# Reading an antibody interface through its substitutions

The target is a helicase-associated domain-containing protein from an unclassified Pseudofrankia, possibly just one domain of it. Its site combines helices and loops, with aromatic and small nonpolar side chains lying among charged ones.

Target sequence: MSAPPDPAAEAEAAEFERGLHAIRVHAAGHGTTEVPHGYVDESGFPLAVWVAVQREAHLEQRLGDARRAALVRLPGWRWLWRLSARLDRCDLLRPHSELENDSSQAR

The binder is an antibody Fv, which starts as: VH: QVQLVESGGGSVQPGRSLRLSCEASGFTGRESLLHWVRQPPGKGLEWVSSIVSTPSFIAYADSVKGRFTISRDNARNSLYLQMNSLRLEDTAFYYCAKEDINFSPSQPDFFYWGQGTLVTVSS VL: QSVLTQPPSASGTPGQRVTISCSGSSSKIGGLGVYWYQQLPGTAPKLLIYRNDKRPSGVPDRFSGSRSGTSASLAISGLRSEDEADYYCAARDKDNFFYMVFGTGTKVTVL

The predicted pose of the binder on its target:
Amino acid sequence: MSAPPDPAAEAEAAEFERGLHAIRVHAAGHGTTEVPHGYVDESGFPLAVWVAVQREAHLEQRLGDARRAALVRLPGWRWLWRLSARLDRCDLLRPHSELENDSSQAR
Amino acid sequence: QVQLVESGGGSVQPGRSLRLSCEASGFTGRESLLHWVRQPPGKGLEWVSSIVSTPSFIAYADSVKGRFTISRDNARNSLYLQMNSLRLEDTAFYYCAKEDINFSPSQPDFFYWGQGTLVTVSS
Amino acid sequence: QSVLTQPPSASGTPGQRVTISCSGSSSKIGGLGVYWYQQLPGTAPKLLIYRNDKRPSGVPDRFSGSRSGTSASLAISGLRSEDEADYYCAARDKDNFFYMVFGTGTKVTVL
């Protein structure tokens, strides 16, 4: 290793671990890793946005292998938003979100 | 450092349209909420719409739903507000704002504002 | 549309302490933290306090924030003429990260 630890990289890793903990708690309490649009969990963590960030990183091939492996182990984890659950046609119109379909989390 | 510059304001008659732009620079590398916030002259601030920079999640205030559309262009680092069916009460300074999304309470929050662009709706 | 309630004005002489209240529902004030913005005449707002009581770098420690229940407060100690501005509190809904609400605003006058 030729460089000192990057404080920003350490902070980003801690944020991933907090999100992973939060989605695990959510799944344990609700039986699913699906969250409502804008959802903030009981601890104040913006869980819906965090889930979306991980999904987008995966779709853009920016999500590292270790993180991908941790997420796919979650019960019911999906890489794509469920289109019908996200559509309120009066409130939220996003073309690329509407084109996404459910995908299996085959192992 | 983050800089935000709005443009596209002007005077229009009720029922017409305008498109606002916000050019952004100096991004911190964190995921962001991008906002439009308006302020009628001599009055207070009112949130209008937000979009998450990646992925693109969108929300609108009830007063503008169905009439305004927020969007962004990642290649140009730009945020837009398409304002259709404008009403007298839409008269305001429109600010672009950027909020870094903070998933850790040990980190500071960052919130940046542009200088605003005036939209006047009058007959 | 939901708003947070602030007094319309507050005033003090140089060196005094001025406090500004902000009240609203428990889902907003009692949720994810209260933010305060300073808007000097003719300028854009600037973040002054985040998550109830924290100051960004560069904000003097004479600005302080607090929250109790469904009420939040901004205090300006050692009031200076450059503090003459409009002050807005803000919060988002604890159940939906995207929905923001601002306070009605308080004009601070330095006498």

The prefixes H: and L: mark its heavy and light chains, each numbered sequentially, and unprefixed residues belong to the target. Every structure and binding effect here is computed, and none is measured. Each trial is compared with the working design, the best so far, which changes only when a variant improves on it.

## Trial 1

Methionine in place of H:Glu31, leucine in place of H:Phe57, glutamine in place of H:Phe103 and tryptophan in place of L:Phe97 are together predicted to be strongly deleterious. In the starting design, H:Phe103 of CDR-H3 lies against Glu15, Phe45, Pro46, Val49, Trp50 and Val53, and its backbone hydrogen-bonds to Arg18. Polar glutamine plausibly suits this largely nonpolar patch poorly. However, the variant cannot be placed reliably, and the other substitutions also alter contacting residues.

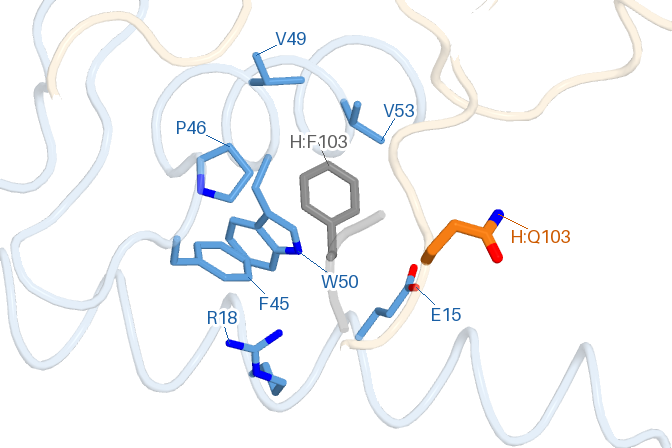
Glutamine in place of H:Phe103 is overlaid on the earlier pose near Phe45, Pro46 and Trp50, with the old side chain gray, the new one orange and target residues blue. Throughout, dashed lines are the polar contacts of just the one model drawn; a bond that most other predictions lack is treated as absent in the text.

## Trial 2

Proline in place of H:Ser56 with threonine in place of L:Phe97 is computed to be highly unfavorable. The serine has no steady contact, whereas L:Phe97 of CDR-L3 rests on Val40, Pro46 and Val49 and forms a backbone-to-backbone hydrogen bond with Gly38. Threonine could keep that bond but would cover less nonpolar surface. The variant's position is uncertain.

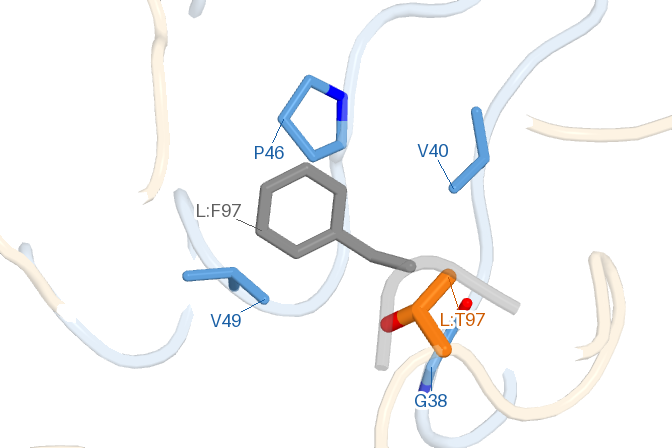
Threonine in place of L:Phe97 is shown with Gly38, Val40, Pro46 and Val49.

## Trial 3

Valine in place of H:Phe103 and valine in place of L:Lys94 are predicted to be very deleterious, leaving no dependable pose. The lysine only grazes Val40, so the lost ring is the likelier cause. Valine is hydrophobic but probably too short to span the patch.

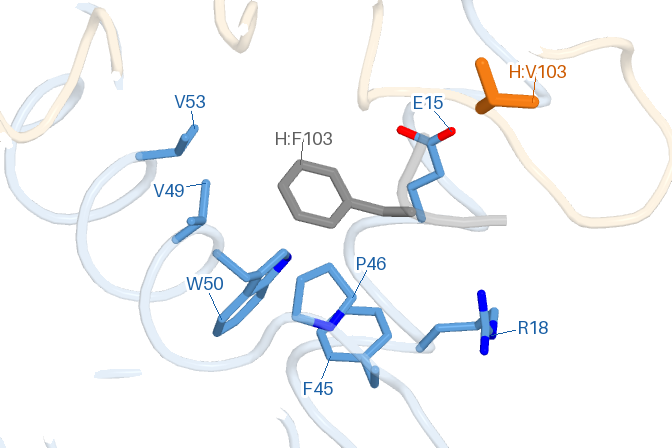
Valine in place of H:Phe103 is overlaid on the earlier pose beside Phe45, Val49 and Trp50.

## Trial 4

With asparagine in place of H:Phe103 and serine in place of H:Pro105, the computed effect is strongly unfavorable. The proline leans on Arg18 and may stiffen CDR-H3. Small polar replacements could sacrifice both packing and loop shape, although the new contacts are unresolved.

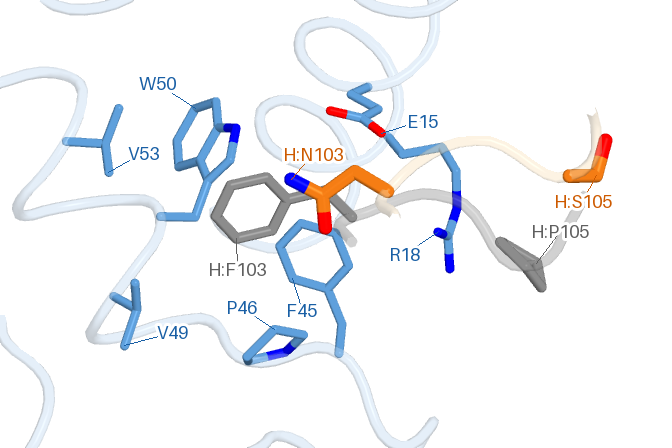
Asparagine in place of H:Phe103 and serine in place of H:Pro105 are overlaid on the earlier pose near Arg18, Phe45 and Trp50.

## Trial 5

Leucine in place of H:Phe57 plus glycine in place of L:Phe98 is predicted to be deleterious. H:Phe57 of CDR-H2 meets His37, Ala52 and Trp81, while L:Phe98 covers His37 and Gly38. No trustworthy pose emerges, perhaps because His37 loses both of these aromatic neighbors.

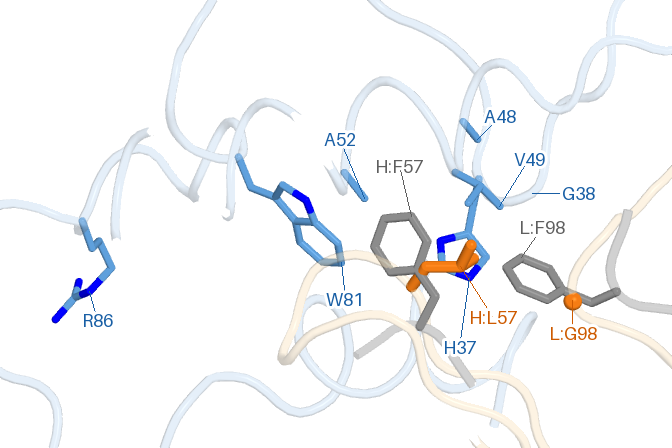
Leucine in place of H:Phe57 and glycine in place of L:Phe98 appear with His37, Gly38, Ala52 and Trp81.

## Trial 6

Isoleucine in place of H:Ser56 and tryptophan in place of H:Phe103 are computed to be very unfavorable. Tryptophan stays aromatic, but its larger ring system may not fit against Phe45 and Trp50. With the binder's placement in doubt, isoleucine cannot be ruled out as a cause.

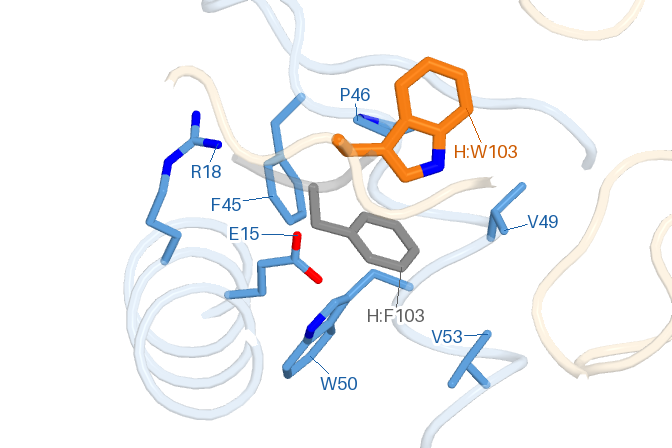
Tryptophan in place of H:Phe103 is overlaid on the earlier pose next to Phe45, Pro46 and Trp50.

## Trial 7

Threonine in place of H:Ile101 and serine in place of L:Leu32 are predicted to be severely deleterious. The isoleucine touches Val49, and the leucine, in CDR-L1, touches Val40 and Gly44. Smaller, hydroxyl-bearing side chains presumably shield these surfaces less well, though the model settles on no clear arrangement.

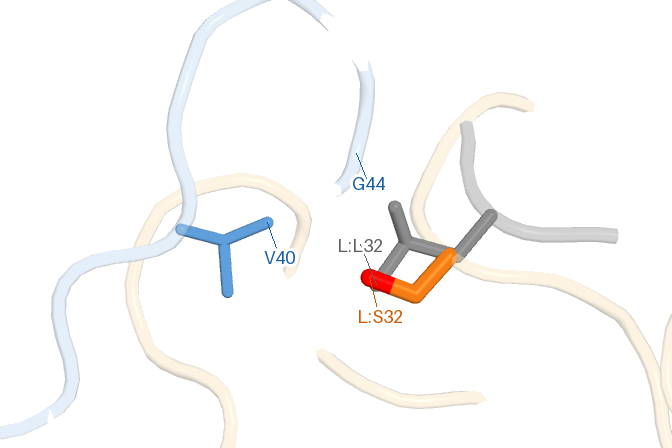
Serine in place of L:Leu32 is shown beside Val40 and Gly44.

## Trial 8

Valine in place of H:Glu31, valine in place of H:Thr54, proline in place of H:Ser56 and asparagine in place of L:Asp95 are together predicted to be strongly beneficial. This variant becomes the working design.

H:Val31 keeps the contact with Val53 without bringing a charge to it. H:Val54 reaches Ala52 and Val53 as well as Glu56, which threonine already met. H:Pro56 gains a contact with Trp81, while L:Asn95, like the aspartate, only skims the loop around Gly38. The pose shifts: L:Phe97 settles against Gly38 but leaves Val49, and L:Leu32 leaves Gly44. Better nonpolar coverage may explain the gain, but no substitution is isolated. Because this proline also appears in trial 2, suspicion there falls more on the threonine.

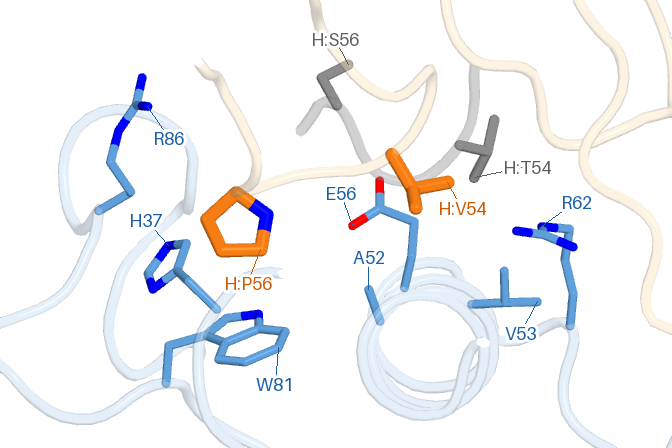
Valine in place of H:Thr54 and proline in place of H:Ser56 are shown with Ala52, Val53, Glu56 and Trp81.

## Trial 9

Isoleucine in place of H:Pro56, isoleucine in place of H:Phe57, methionine in place of H:Phe103 and proline in place of L:Leu32 are computed to be highly unfavorable. These substitutions disturb residues that meet Trp81, His37, the Phe45 patch and Val40. The new pose is unreliable, but flexible or branched chains may be poor stand-ins for flat rings.

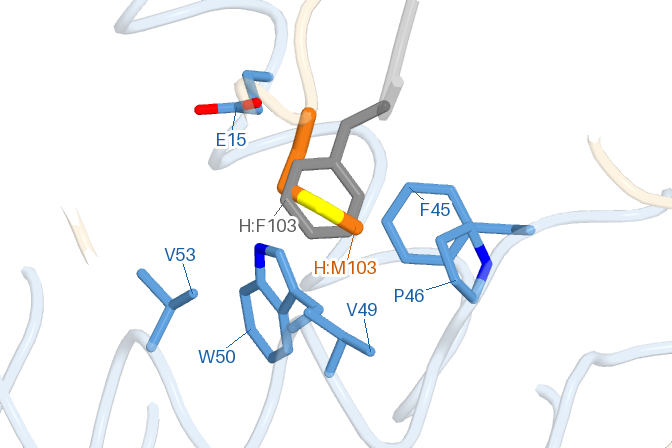
Methionine in place of H:Phe103 appears among Phe45, Pro46, Val49 and Trp50.

## Trial 10

Glycine in place of H:Val52, tyrosine in place of H:Pro105, tryptophan in place of L:Phe97 and leucine in place of L:Phe98 are predicted to be strongly deleterious. The valine only brushes Val49, and the proline rests on Arg18. The phenylalanines line the loop at Gly38, where a different shape might strain the backbone hydrogen bond. The variant's contacts are too uncertain to confirm this.

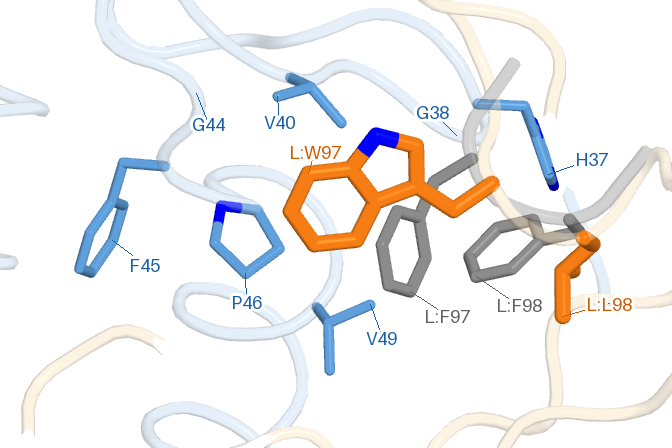
Tryptophan in place of L:Phe97 and leucine in place of L:Phe98 are overlaid on the earlier pose near His37, Gly38 and Val40.

## Trial 11

For tryptophan in place of H:Ile101, serine in place of H:Asn102, proline in place of H:Phe103 and glutamate in place of H:Pro105, the computed result is very unfavorable. The original stretch contacts Val49, the Phe45 patch and Arg18. Glutamate might pair with that arginine, but moving a proline and removing the phenyl ring probably remodels CDR-H3, and no convincing pose remains.

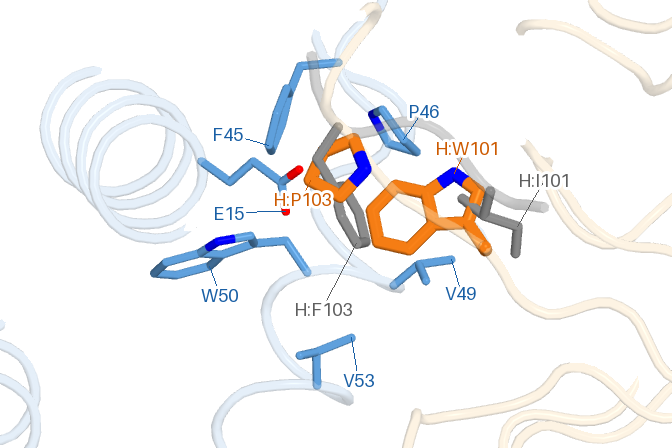
Proline in place of H:Phe103 and tryptophan in place of H:Ile101 are shown with Phe45, Val49 and Trp50.

## Trial 12

Valine in place of H:Ile58, tyrosine in place of H:Phe103, tyrosine in place of L:Phe97 and tryptophan in place of L:Phe98 are predicted to be severely deleterious. H:Ile58 has no steady contact, but all three phenylalanines do. The variant's placement is unclear, though the result suggests that aromatic character is not enough: added hydroxyls or bulk may be hard to accommodate.

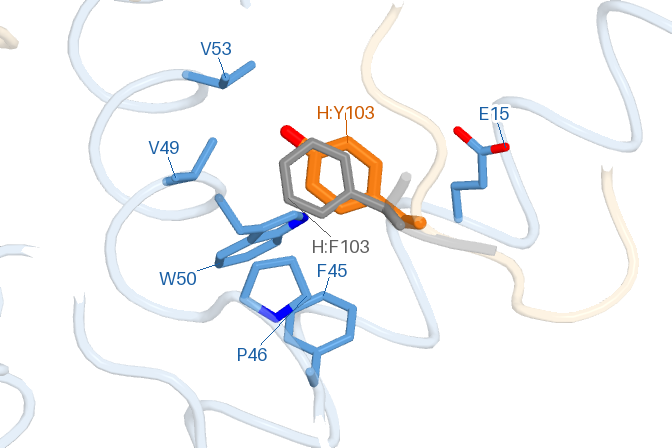
Tyrosine in place of H:Phe103 is drawn with Glu15, Phe45, Pro46 and Trp50.

## Trial 13

Leucine in place of H:Pro56 and proline in place of H:Ile101 are computed to be strongly unfavorable. The original residues contact Trp81 and Val49, respectively. Releasing a backbone constraint in CDR-H2 while imposing one on CDR-H3 could distort either loop, and the new pose is not well defined.

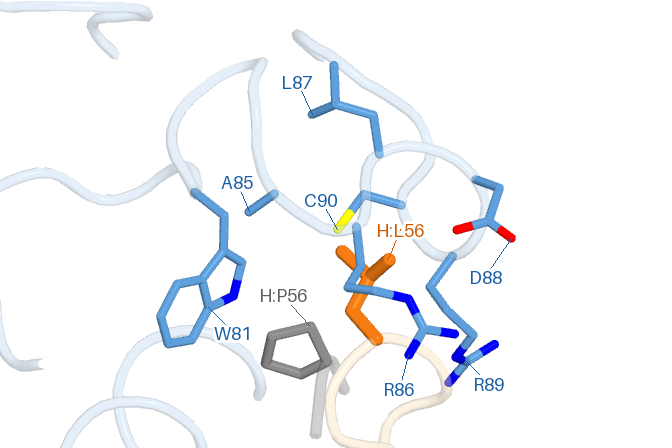
Leucine in place of H:Pro56 is overlaid on the earlier pose near Trp81 and Arg86.

## Trial 14

Alanine in place of H:Pro55 and valine in place of H:Ser104 are predicted to be beneficial, giving a new working design. Alanine keeps proline's contact with Glu56 and adds Ala52. Valine lies against Ala14 and Glu15, where serine only grazed Glu15 and Arg18.

As the pose shifts, H:Val52 closes on Val49, H:Pro56 meets Glu56, and the backbone of H:Ile58 hydrogen-bonds to His37. Meanwhile, H:Val54 leaves Ala52 and Glu56, and H:Ile101 leaves Val49. The gain may reflect this resettling as much as either side chain.

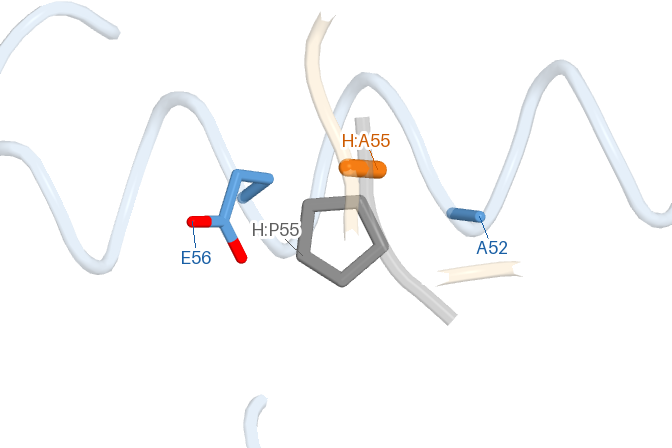
Alanine in place of H:Pro55 is shown with Ala52 and Glu56, with the old binder overlaid on the new pose.

## Trial 15

Threonine in place of H:Val54 with valine in place of L:Lys94 is predicted to be neutral, so the working design stands. The pose shifts, and valine's packing against Val53 gives way to threonine's faint contacts with Val53, Glu56 and Arg62. L:Val94 grazes Val40 just as lysine does. Both positions appear tolerant here, unless their effects cancel.

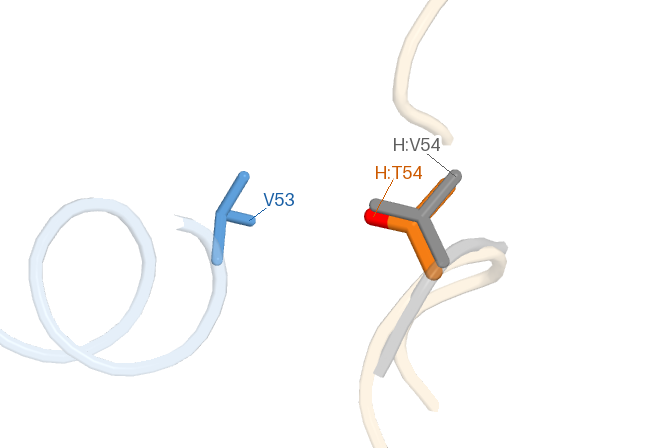
Threonine in place of H:Val54 is shown beside Val53.

## The final design

The best design overall comes from trial 14 and carries H:Val31, H:Val54, H:Ala55, H:Pro56, H:Val104 and L:Asn95. Its interface is modelled with confidence, and it is predicted to bind far better than the start.

Final sequence: VH: QVQLVESGGGSVQPGRSLRLSCEASGFTGRVSLLHWVRQPPGKGLEWVSSIVSVAPFIAYADSVKGRFTISRDNARNSLYLQMNSLRLEDTAFYYCAKEDINFVPSQPDFFYWGQGTLVTVSS VL: QSVLTQPPSASGTPGQRVTISCSGSSSKIGGLGVYWYQQLPGTAPKLLIYRNDKRPSGVPDRFSGSRSGTSASLAISGLRSEDEADYYCAARDKNNFFYMVFGTGTKVTVL

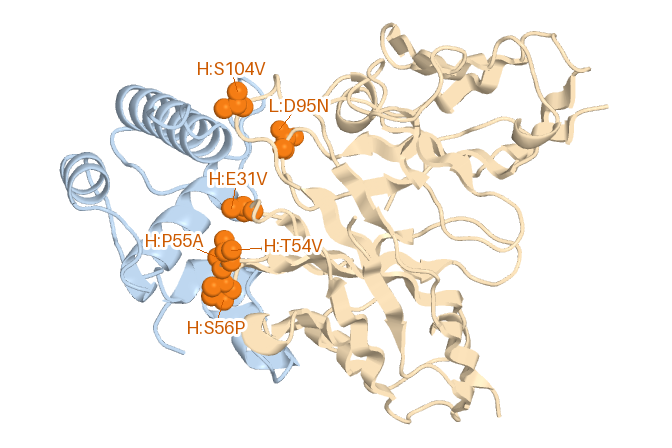
The final complex shows the target in pale blue, the binder in pale orange and side chains that differ from the start as orange spheres.

## What this target wants

The predictions favor phenylalanine at four positions. H:Phe103 covers Glu15, Phe45, Pro46 and Trp50, while H:Phe57 spans His37, Ala48, Val49, Ala52 and Trp81. L:Phe97 and L:Phe98 line the loop from His37 to Val40, supported by L:Leu32. Hydrogen bonds fasten that loop, from H:Ile58 and L:Asn96 to His37 and from L:Phe97 to Gly38.

Around these rings, the predictions favor compact nonpolar residues: H:Val52, H:Ala55 and H:Pro56 along the helix from Val49 to Glu56, and H:Val104 against Ala14 and Glu15. H:Val54 and L:Lys94 look more negotiable.

They disfavor replacing the phenylalanines, even with other aromatics, and making H:Ile101 and L:Leu32 polar together. Since every trial combines substitutions, these preferences are inferences from patterns, best supported at H:Phe103.